Researcher: The target is DNA-directed RNA polymerase subunit Rpo11 from a Micrarchaeota archaeon.

Target sequence: MDVEIKLIKKEKTELEFEIAGADPTIPELLVEKLNEAAGVEDAAYKVEHPIVGSPRIYVKVKRGDPVAAVEKAAESLGKEIGELRKSVSGMKA

Starting minibinder: QARPPKYSFIELLRVIFGAAAQIGDDRLAERIYRQALRISPAQRGRIREAYEEARRSPGDPRALYEEALESLDEYPDAIDENLAAIRRLR

Co-folded model of the target and the binder:
């Protein structure tokens, strides 16, 4: 049931973690949202092992808590997906 | 033990754009296309290609619509599970 996160690095303004067993689709979209955020200095995405690897996310914020930045990015992505869902559900003959 | 979405975002969009093309609601199709571009601007070229290809490749509108909704419903659950796990990093 639960997505498993492996913490790699957690510092005052930097965060790096893996999302175990996940298809990279959500992490890739999260990194896009992070790089759009004004308080985020840099964000990057990679997969360590192409076949069985887990997506890895790196985030550096200008100030504040990098975990909060990732939370806000996830919330923003969820809102955008929800709007897309509403449009698709309105698609009727 | 969450499961990731079965389709990538681009694959999902191909199904959605196919459904829109078969239903024939061009204004709604363009709205969905613009929403997709806001969600993933980094994939703008691939999104445009998927949109254009779907308009030339007709299929069963009911099947495409149902598949689109089922596949898209996986995304909110996956995002919520990621968010819950991220919050535990605090």
């Amino acid at each position: 049931m639960d997505v498993e996160i492996k913490l790699i690095k957690k510092e005052k303004t930097e965060l790096e973690f893996e999302i175990a067993g996940a298809d990279p689709t959500i992490p890739e979209l999260l990194v896009e949202k992070l790089n759009e955020a004004a308080g985020v200095e840099d964000a990057a995405y990679k997969v360590e092992h192409p076949i069985v690897g887990s997506p890895r996310i790196y985030v550096k914020v200008k100030r504040g808590d990098p975990v909060a930045a990732v939370e806000k990015a996830a919330e923003s992505l969820g809102k955008e997906i929800g709007e897309l869902r509403k449009s698709v559900s309105g698609m009727k003959a | 033990q969450a499961r990731p979405p079965k389709y990538s975002f681009i694959e999902l969009l191909r199904v959605i754009f196919g459904a829109a093309a078969q239903i024939g609601d061009d204004r709604l199709a363009e709205r969905i296309y613009r929403q997709a571009l806001r969600i993933s601007p980094a994939q703008r070229g691939r999104i445009r290609e998927a949109y254009e290809e779907a308009r030339r490749s007709p299929g069963d509108p009911r099947a495409l619509y149902e598949e689109a909704l089922e596949s898209l419903d996986e995304y909110p659950d996956a995002i919520d599970e990621n968010l819950a796990a991220i919050r535990r990093l605090r």

Modeller: All structures and binding effects discussed here are computed predictions, not measurements.

Researcher: The first round makes Q1S, P4F and L72I in the binder. What happens?

Modeller: Predicted affinity increases, and this design becomes the template. In the binder's N-terminal loop, P4 only grazes target D23, whereas the larger F4 lies against target G21 and D23. S1 gives up Q1's contact with target M1, and I72 in helix 4 keeps the leucine's target partners, L84, R85 and V88. The ring's added surface may explain the gain, but no substitution is isolated.

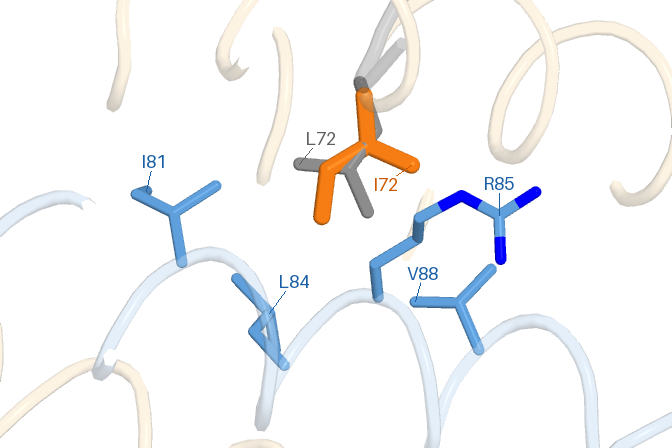
L72I beside target I81, L84, R85 and V88, with the old side chain gray, the new one orange and target residues blue. In every panel, a dashed line is a polar contact in that particular model; only those that persist from model to model count as bonds in the text.

Researcher: What about F4Y with R88L?

Modeller: Predicted binding is about the same, so the template stays. Y4 adds a hydrogen bond to the backbone of target G21 and a contact with target A22, while L88 in helix 4 loses the arginine's faint touch on target V3. A new hydrogen bond need not pay, since it replaces bonds to water.

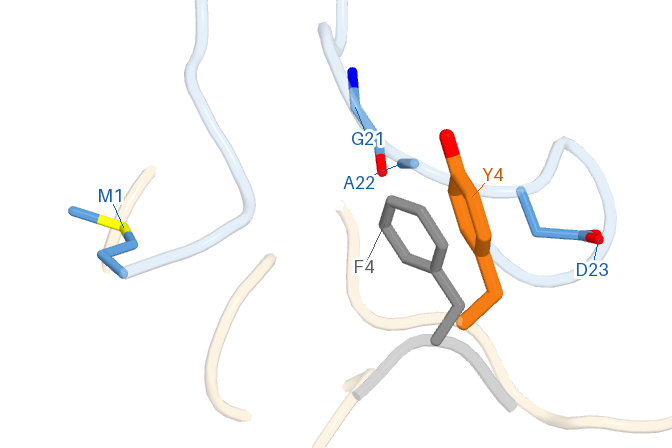
F4Y with target M1, G21, A22 and D23.

Researcher: And A19I with L28N?

Modeller: The pair is expected to hurt and is dropped. Binder position 19, in helix 1, touches target M91 either way. In helix 2, N28 keeps M91 but loses the leucine's contact with target S87, and binder Y65 also leaves M91. A polar amide may suit this methionine poorly, though the bulkier I19 could also be responsible.

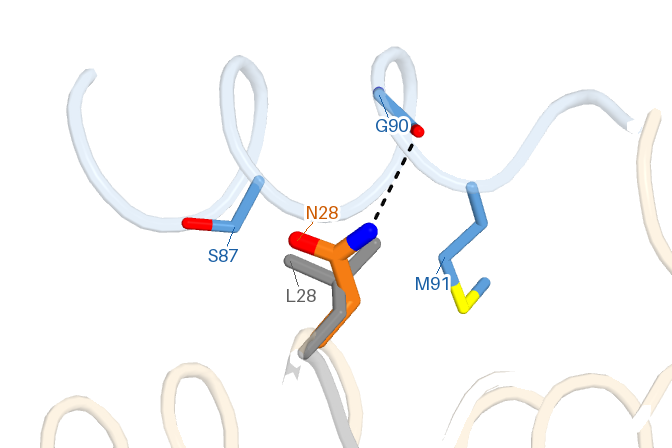
L28N with target S87, G90 and M91.

Researcher: How do I32L, R55K and E81D fare?

Modeller: They leave predicted affinity about level and are not kept. In helix 2, L32 holds target S87 but loses L84, which binder I16 picks up. Position 55, in helix 3, has no lasting target contact. The shorter D81 in helix 4 loosens its contact with target M1, while binder A85 and R88 engage target V3. Gains and losses may cancel.

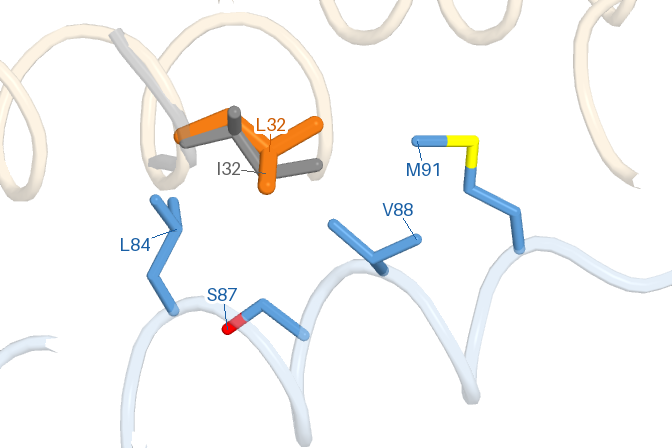
I32L with target L84, S87, V88 and M91.

Researcher: What do I16L, R38H and D73K do?

Modeller: They give a poorer predicted binder, so the template stands. L16 in helix 1 still meets target V88, and H38 in helix 2 adds a hydrogen bond to target E80. In helix 4, however, K73 replaces a salt bridge to target R85 with a like charge, and binder Y65 and L69 lose target S89. I suspect the charge reversal, though it is not tested alone.

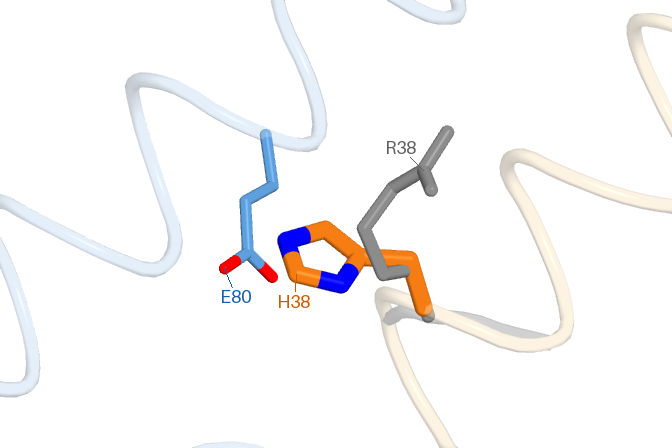
R38H with target E80.

Researcher: Next come N82Q and A85V, both in helix 4.

Modeller: There is little predicted change, and neither is retained. Q82 touches target I26 just as the asparagine does. V85 reaches target V3 as well as I5, but binder A78 loses target I26. Slightly larger side chains seem to fit here without benefit.

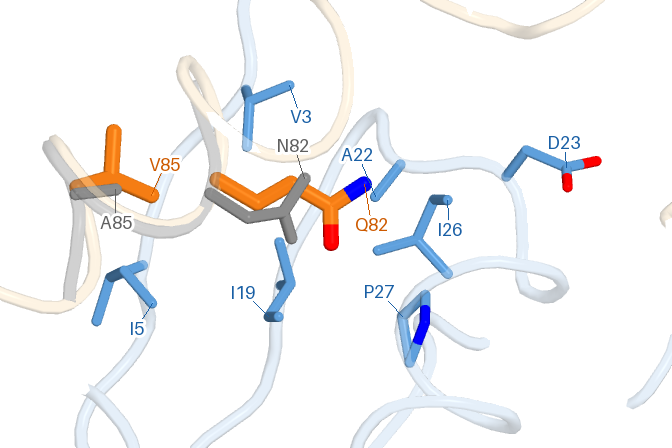
N82Q and A85V with target V3, I5, I19, A22, D23, I26 and P27.

Researcher: What about F4M, R31L and R87Y?

Modeller: Predicted affinity decreases, and the set is discarded. M4 keeps target D23 but loses G21, and position 31 in helix 2 only skims target S87 either way. In helix 4, the uncharged Y87 still rests against target E71 but cannot form the arginine's salt bridges to E71 and E75. Either loss could contribute.

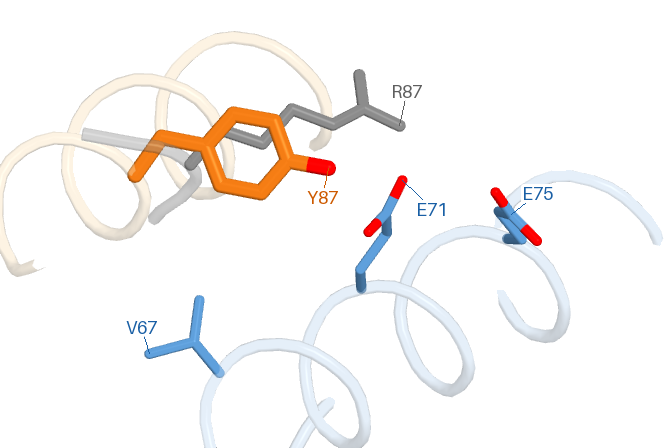
R87Y with target V67, E71 and E75.

Researcher: And A2M, Q35W and Y75V?

Modeller: This is a far poorer predicted binder and goes no further. M2 loses a backbone hydrogen bond with target M1. In helix 2, W35 trades hydrogen bonds to target S87 and the E83 backbone for one to E80, while nearby binder R38 and I39 lose their backbone bonds to target K33. In helix 4, V75 keeps target I81 but no longer reaches T25 or I26. The bulky tryptophan may displace its helix, and the small valine may leave a gap.

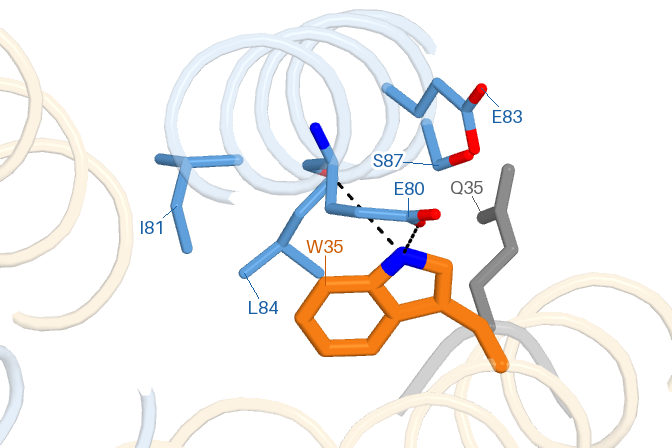
Q35W with target E80, I81, E83, L84 and S87.

Researcher: What comes of R3Y and R90E, at opposite ends of the binder?

Modeller: Predicted binding holds steady, with no change of template. Position 3 makes only glancing contacts before and after. E90 gives up the arginine's salt bridge to target E71 and most of its contact with V67, which suggests that this terminal charge pair matters little.

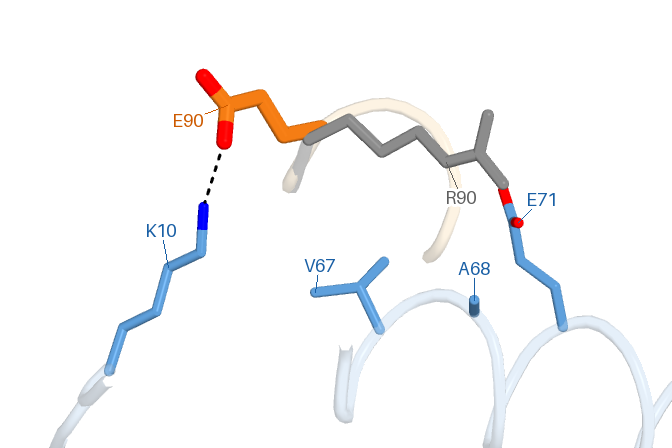
R90E with target K10, V67, A68 and E71.

Researcher: How about F4L, I16L and I39V?

Modeller: Together they are expected to hurt badly, and none is kept. L4 exchanges target G21 for A22, and L16 still touches target V88. The shorter V39 in helix 2 keeps target E80 and I81 but swaps L84 for L29, while binder L28 and I32 lose target S87. Helix 2 may be seated less well, but I16L now appears in two unfavorable sets, so the cause is unclear.

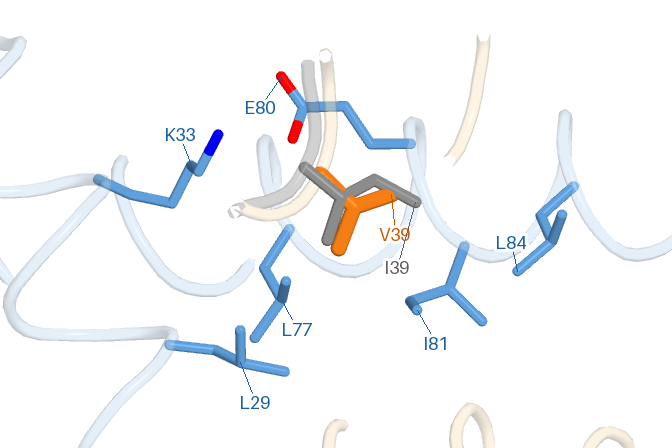
I39V with target L29, K33, L77, E80, I81 and L84.

Researcher: What happens with P5L and E81D?

Modeller: The result is a better predicted binder and the new template. In the N-terminal loop, P5 only brushes target D23. L5 lies against target D23, T25 and I26, and its backbone hydrogen-bonds to D23; unlike proline, leucine has a backbone NH to offer. D81 makes only faint contacts, while binder A85 and R88 again engage target V3. E81D also belongs to an earlier neutral set, so P5L is the likelier contributor.

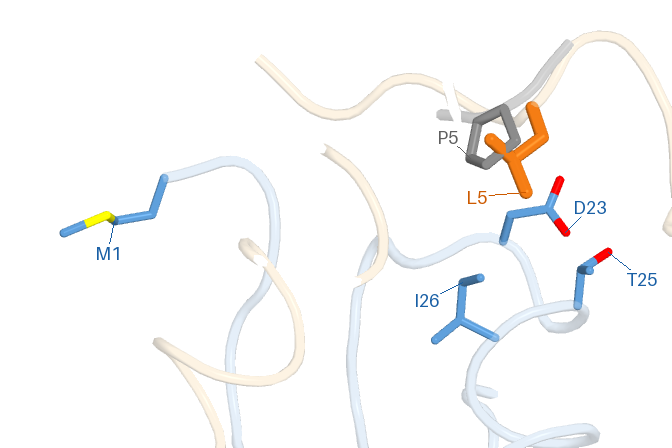
P5L with target M1, D23, T25 and I26.

Researcher: And Y65K, P76L and N82H, all in helix 4?

Modeller: They are expected to help, and all three enter the template. K65 loses target A93 but gains V88, and hydrogen-bonds to the backbone of target M91 as well as S89. Lysine suits such a site, with a greasy stem and an amine for backbone carbonyls. L76 reaches target I81, which the proline does not in the preceding template, and leucine generally fits a helix better. H82 extends from target I26 to V3, I19 and P27, a nonpolar patch that a flat ring can cover. Any of them could contribute.

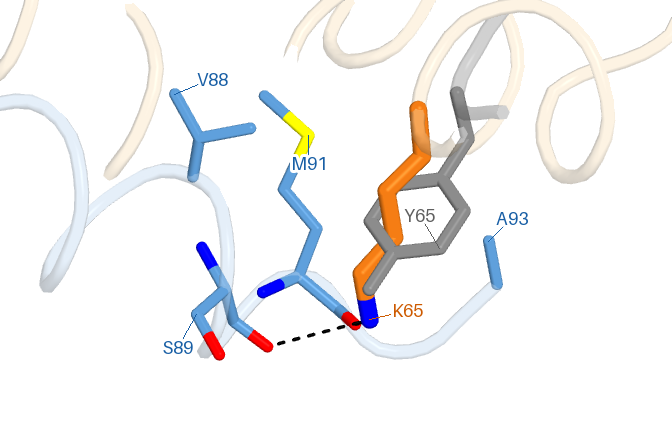
Y65K with target V88, S89, M91 and A93.

Researcher: What about S1K, K65I and L89E?

Modeller: Predicted affinity decreases sharply, so the template is unchanged. K1 loses a backbone hydrogen bond with target M1, and I65 loses both of the lysine's hydrogen bonds, touching only target M91. At the end of helix 4, L89 sits among target I5, L7, L15, F17 and V67, with a backbone bond to K10, whereas E89 keeps only I5. A charge is probably unwelcome in that hydrophobic pocket, though the other losses may add to the damage.

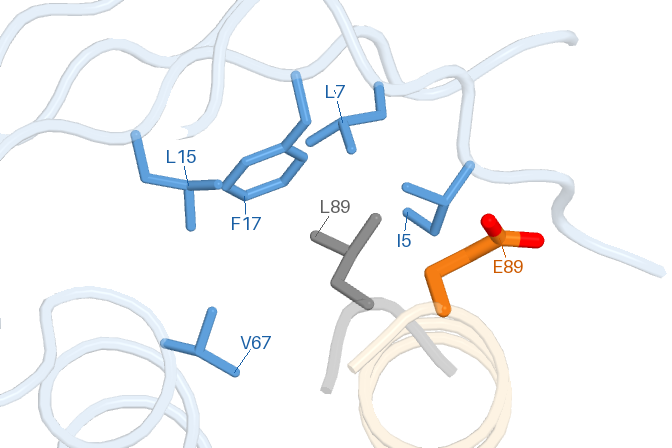
L89E with target I5, L7, L15, F17 and V67.

Researcher: And Q35N with L89I?

Modeller: The predicted effect is neutral, and neither is adopted. N35 keeps the hydrogen bond to target S87 but not the one to E83. I89 touches target I5, K10 and V67, losing L7, L15, F17 and the backbone bond. Staying hydrophobic may matter more here than filling the whole pocket.

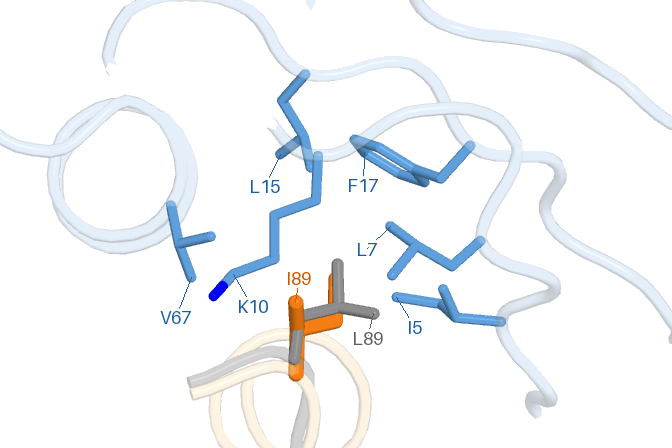
L89I with target I5, L7, K10, L15, F17 and V67.

Researcher: How do F4Y, R38I and R90E turn out?

Modeller: They make no clear difference to predicted affinity and are set aside. Y4 only grazes target D23. I38 preserves the bond to target K33, which uses the binder's backbone, and adds contact with target E80. E90 sits near the like charges of target D65 and E71, and binder R87 also loses its bridge to E71. Solvent exposure may soften that repulsion.

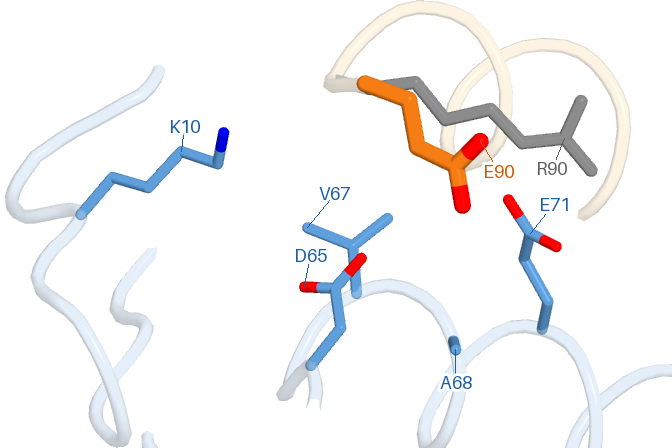
R90E with target K10, D65, V67, A68 and E71.

Researcher: What about I32E, Q35A and A85Q?

Modeller: Predicted binding is comparable, so the template remains. A35 loses both of the glutamine's hydrogen bonds, but E32 forms one to target S87 and touches L84, perhaps compensating. Q85 keeps the alanine's contacts with target V3 and I5. Evidently the model does not require glutamine at binder position 35.

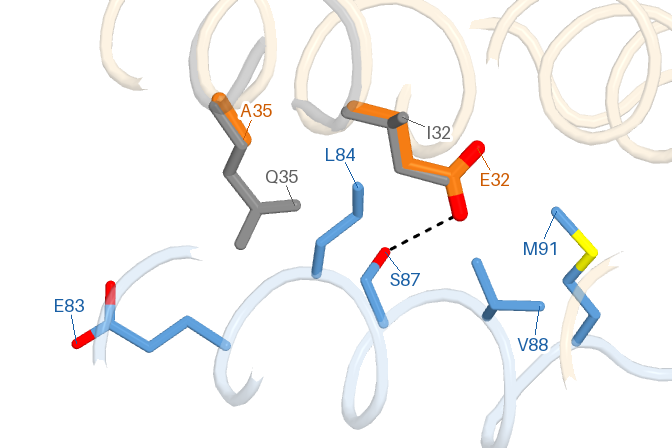
I32E and Q35A with target E83, L84, S87, V88 and M91.

Researcher: And I23K, R87K and R90H?

Modeller: Predicted affinity hardly moves, and they are not carried forward. K23 in helix 1 shifts from target M91 toward K92 and hydrogen-bonds to the backbone of target A93. K87 loses the salt bridges to target E71 and E75, while H90 replaces its bridge with hydrogen bonds to target D65 and E71. This acidic patch seems to accept several polar arrangements, which weakens the case for blaming R87Y earlier.

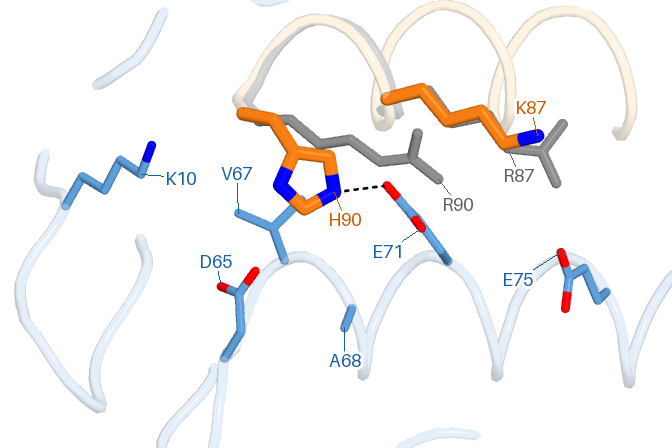
R90H and R87K with target K10, D65, V67, A68, E71 and E75.

Researcher: What do F4R and I16V do?

Modeller: They are expected neither to help nor to hurt, leaving the template in place. R4 makes only a light touch on target D23 despite its opposite charge, and the smaller V16 keeps target V88 but loses L84. In this template, an aromatic ring at binder position 4 appears dispensable.

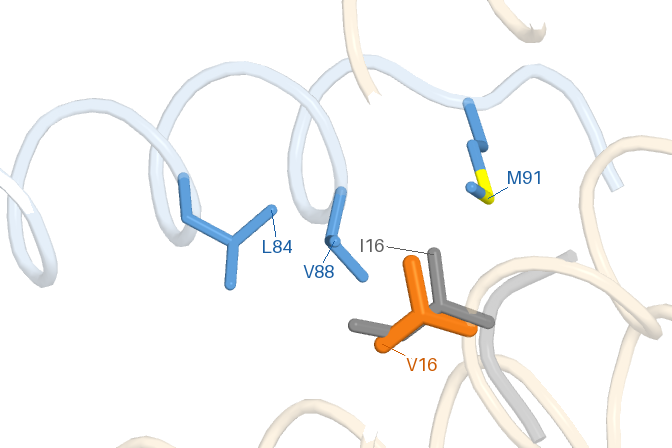
I16V with target L84, V88 and M91.

Researcher: Which design is best overall?

Modeller: The template from round twelve, carrying Q1S, P4F, P5L, Y65K, L72I, P76L, E81D and N82H. It is a far better predicted binder than the start, and its interface is modelled with confidence.

Final sequence: SARFLKYSFIELLRVIFGAAAQIGDDRLAERIYRQALRISPAQRGRIREAYEEARRSPGDPRALKEEALESIDEYLDAIDDHLAAIRRLR

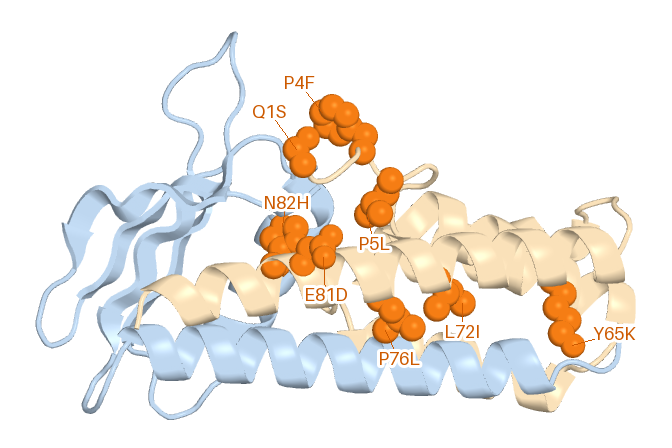
The final complex, with the target pale blue, the binder pale orange and side chains that differ from the start as orange spheres.

Researcher: So what does this target want from a binder?

Modeller: The predictions favor broad nonpolar coverage, mostly from binder helix 4. Binder L89 and I86 cover the region around target I5, while L5, Y75, I79 and H82 surround target I26. Binder I16, I39, L69, I72 and L76 line the target helix bearing I81, L84 and V88, and L28 meets target M91. The favored polar partners are K65, for the target's backbone at S89 and M91, and probably an acid at binder position 73, opposite target R85. Binder positions 4, 32, 85 and 90 tolerate variety.

The predictions argue against a charge at binder position 89, a positive residue at 73, a very bulky one at 35, asparagine at 28, leucine at 16, and valine at 39 or 75. Each of those appears only alongside other substitutions, so these cautions remain inferences.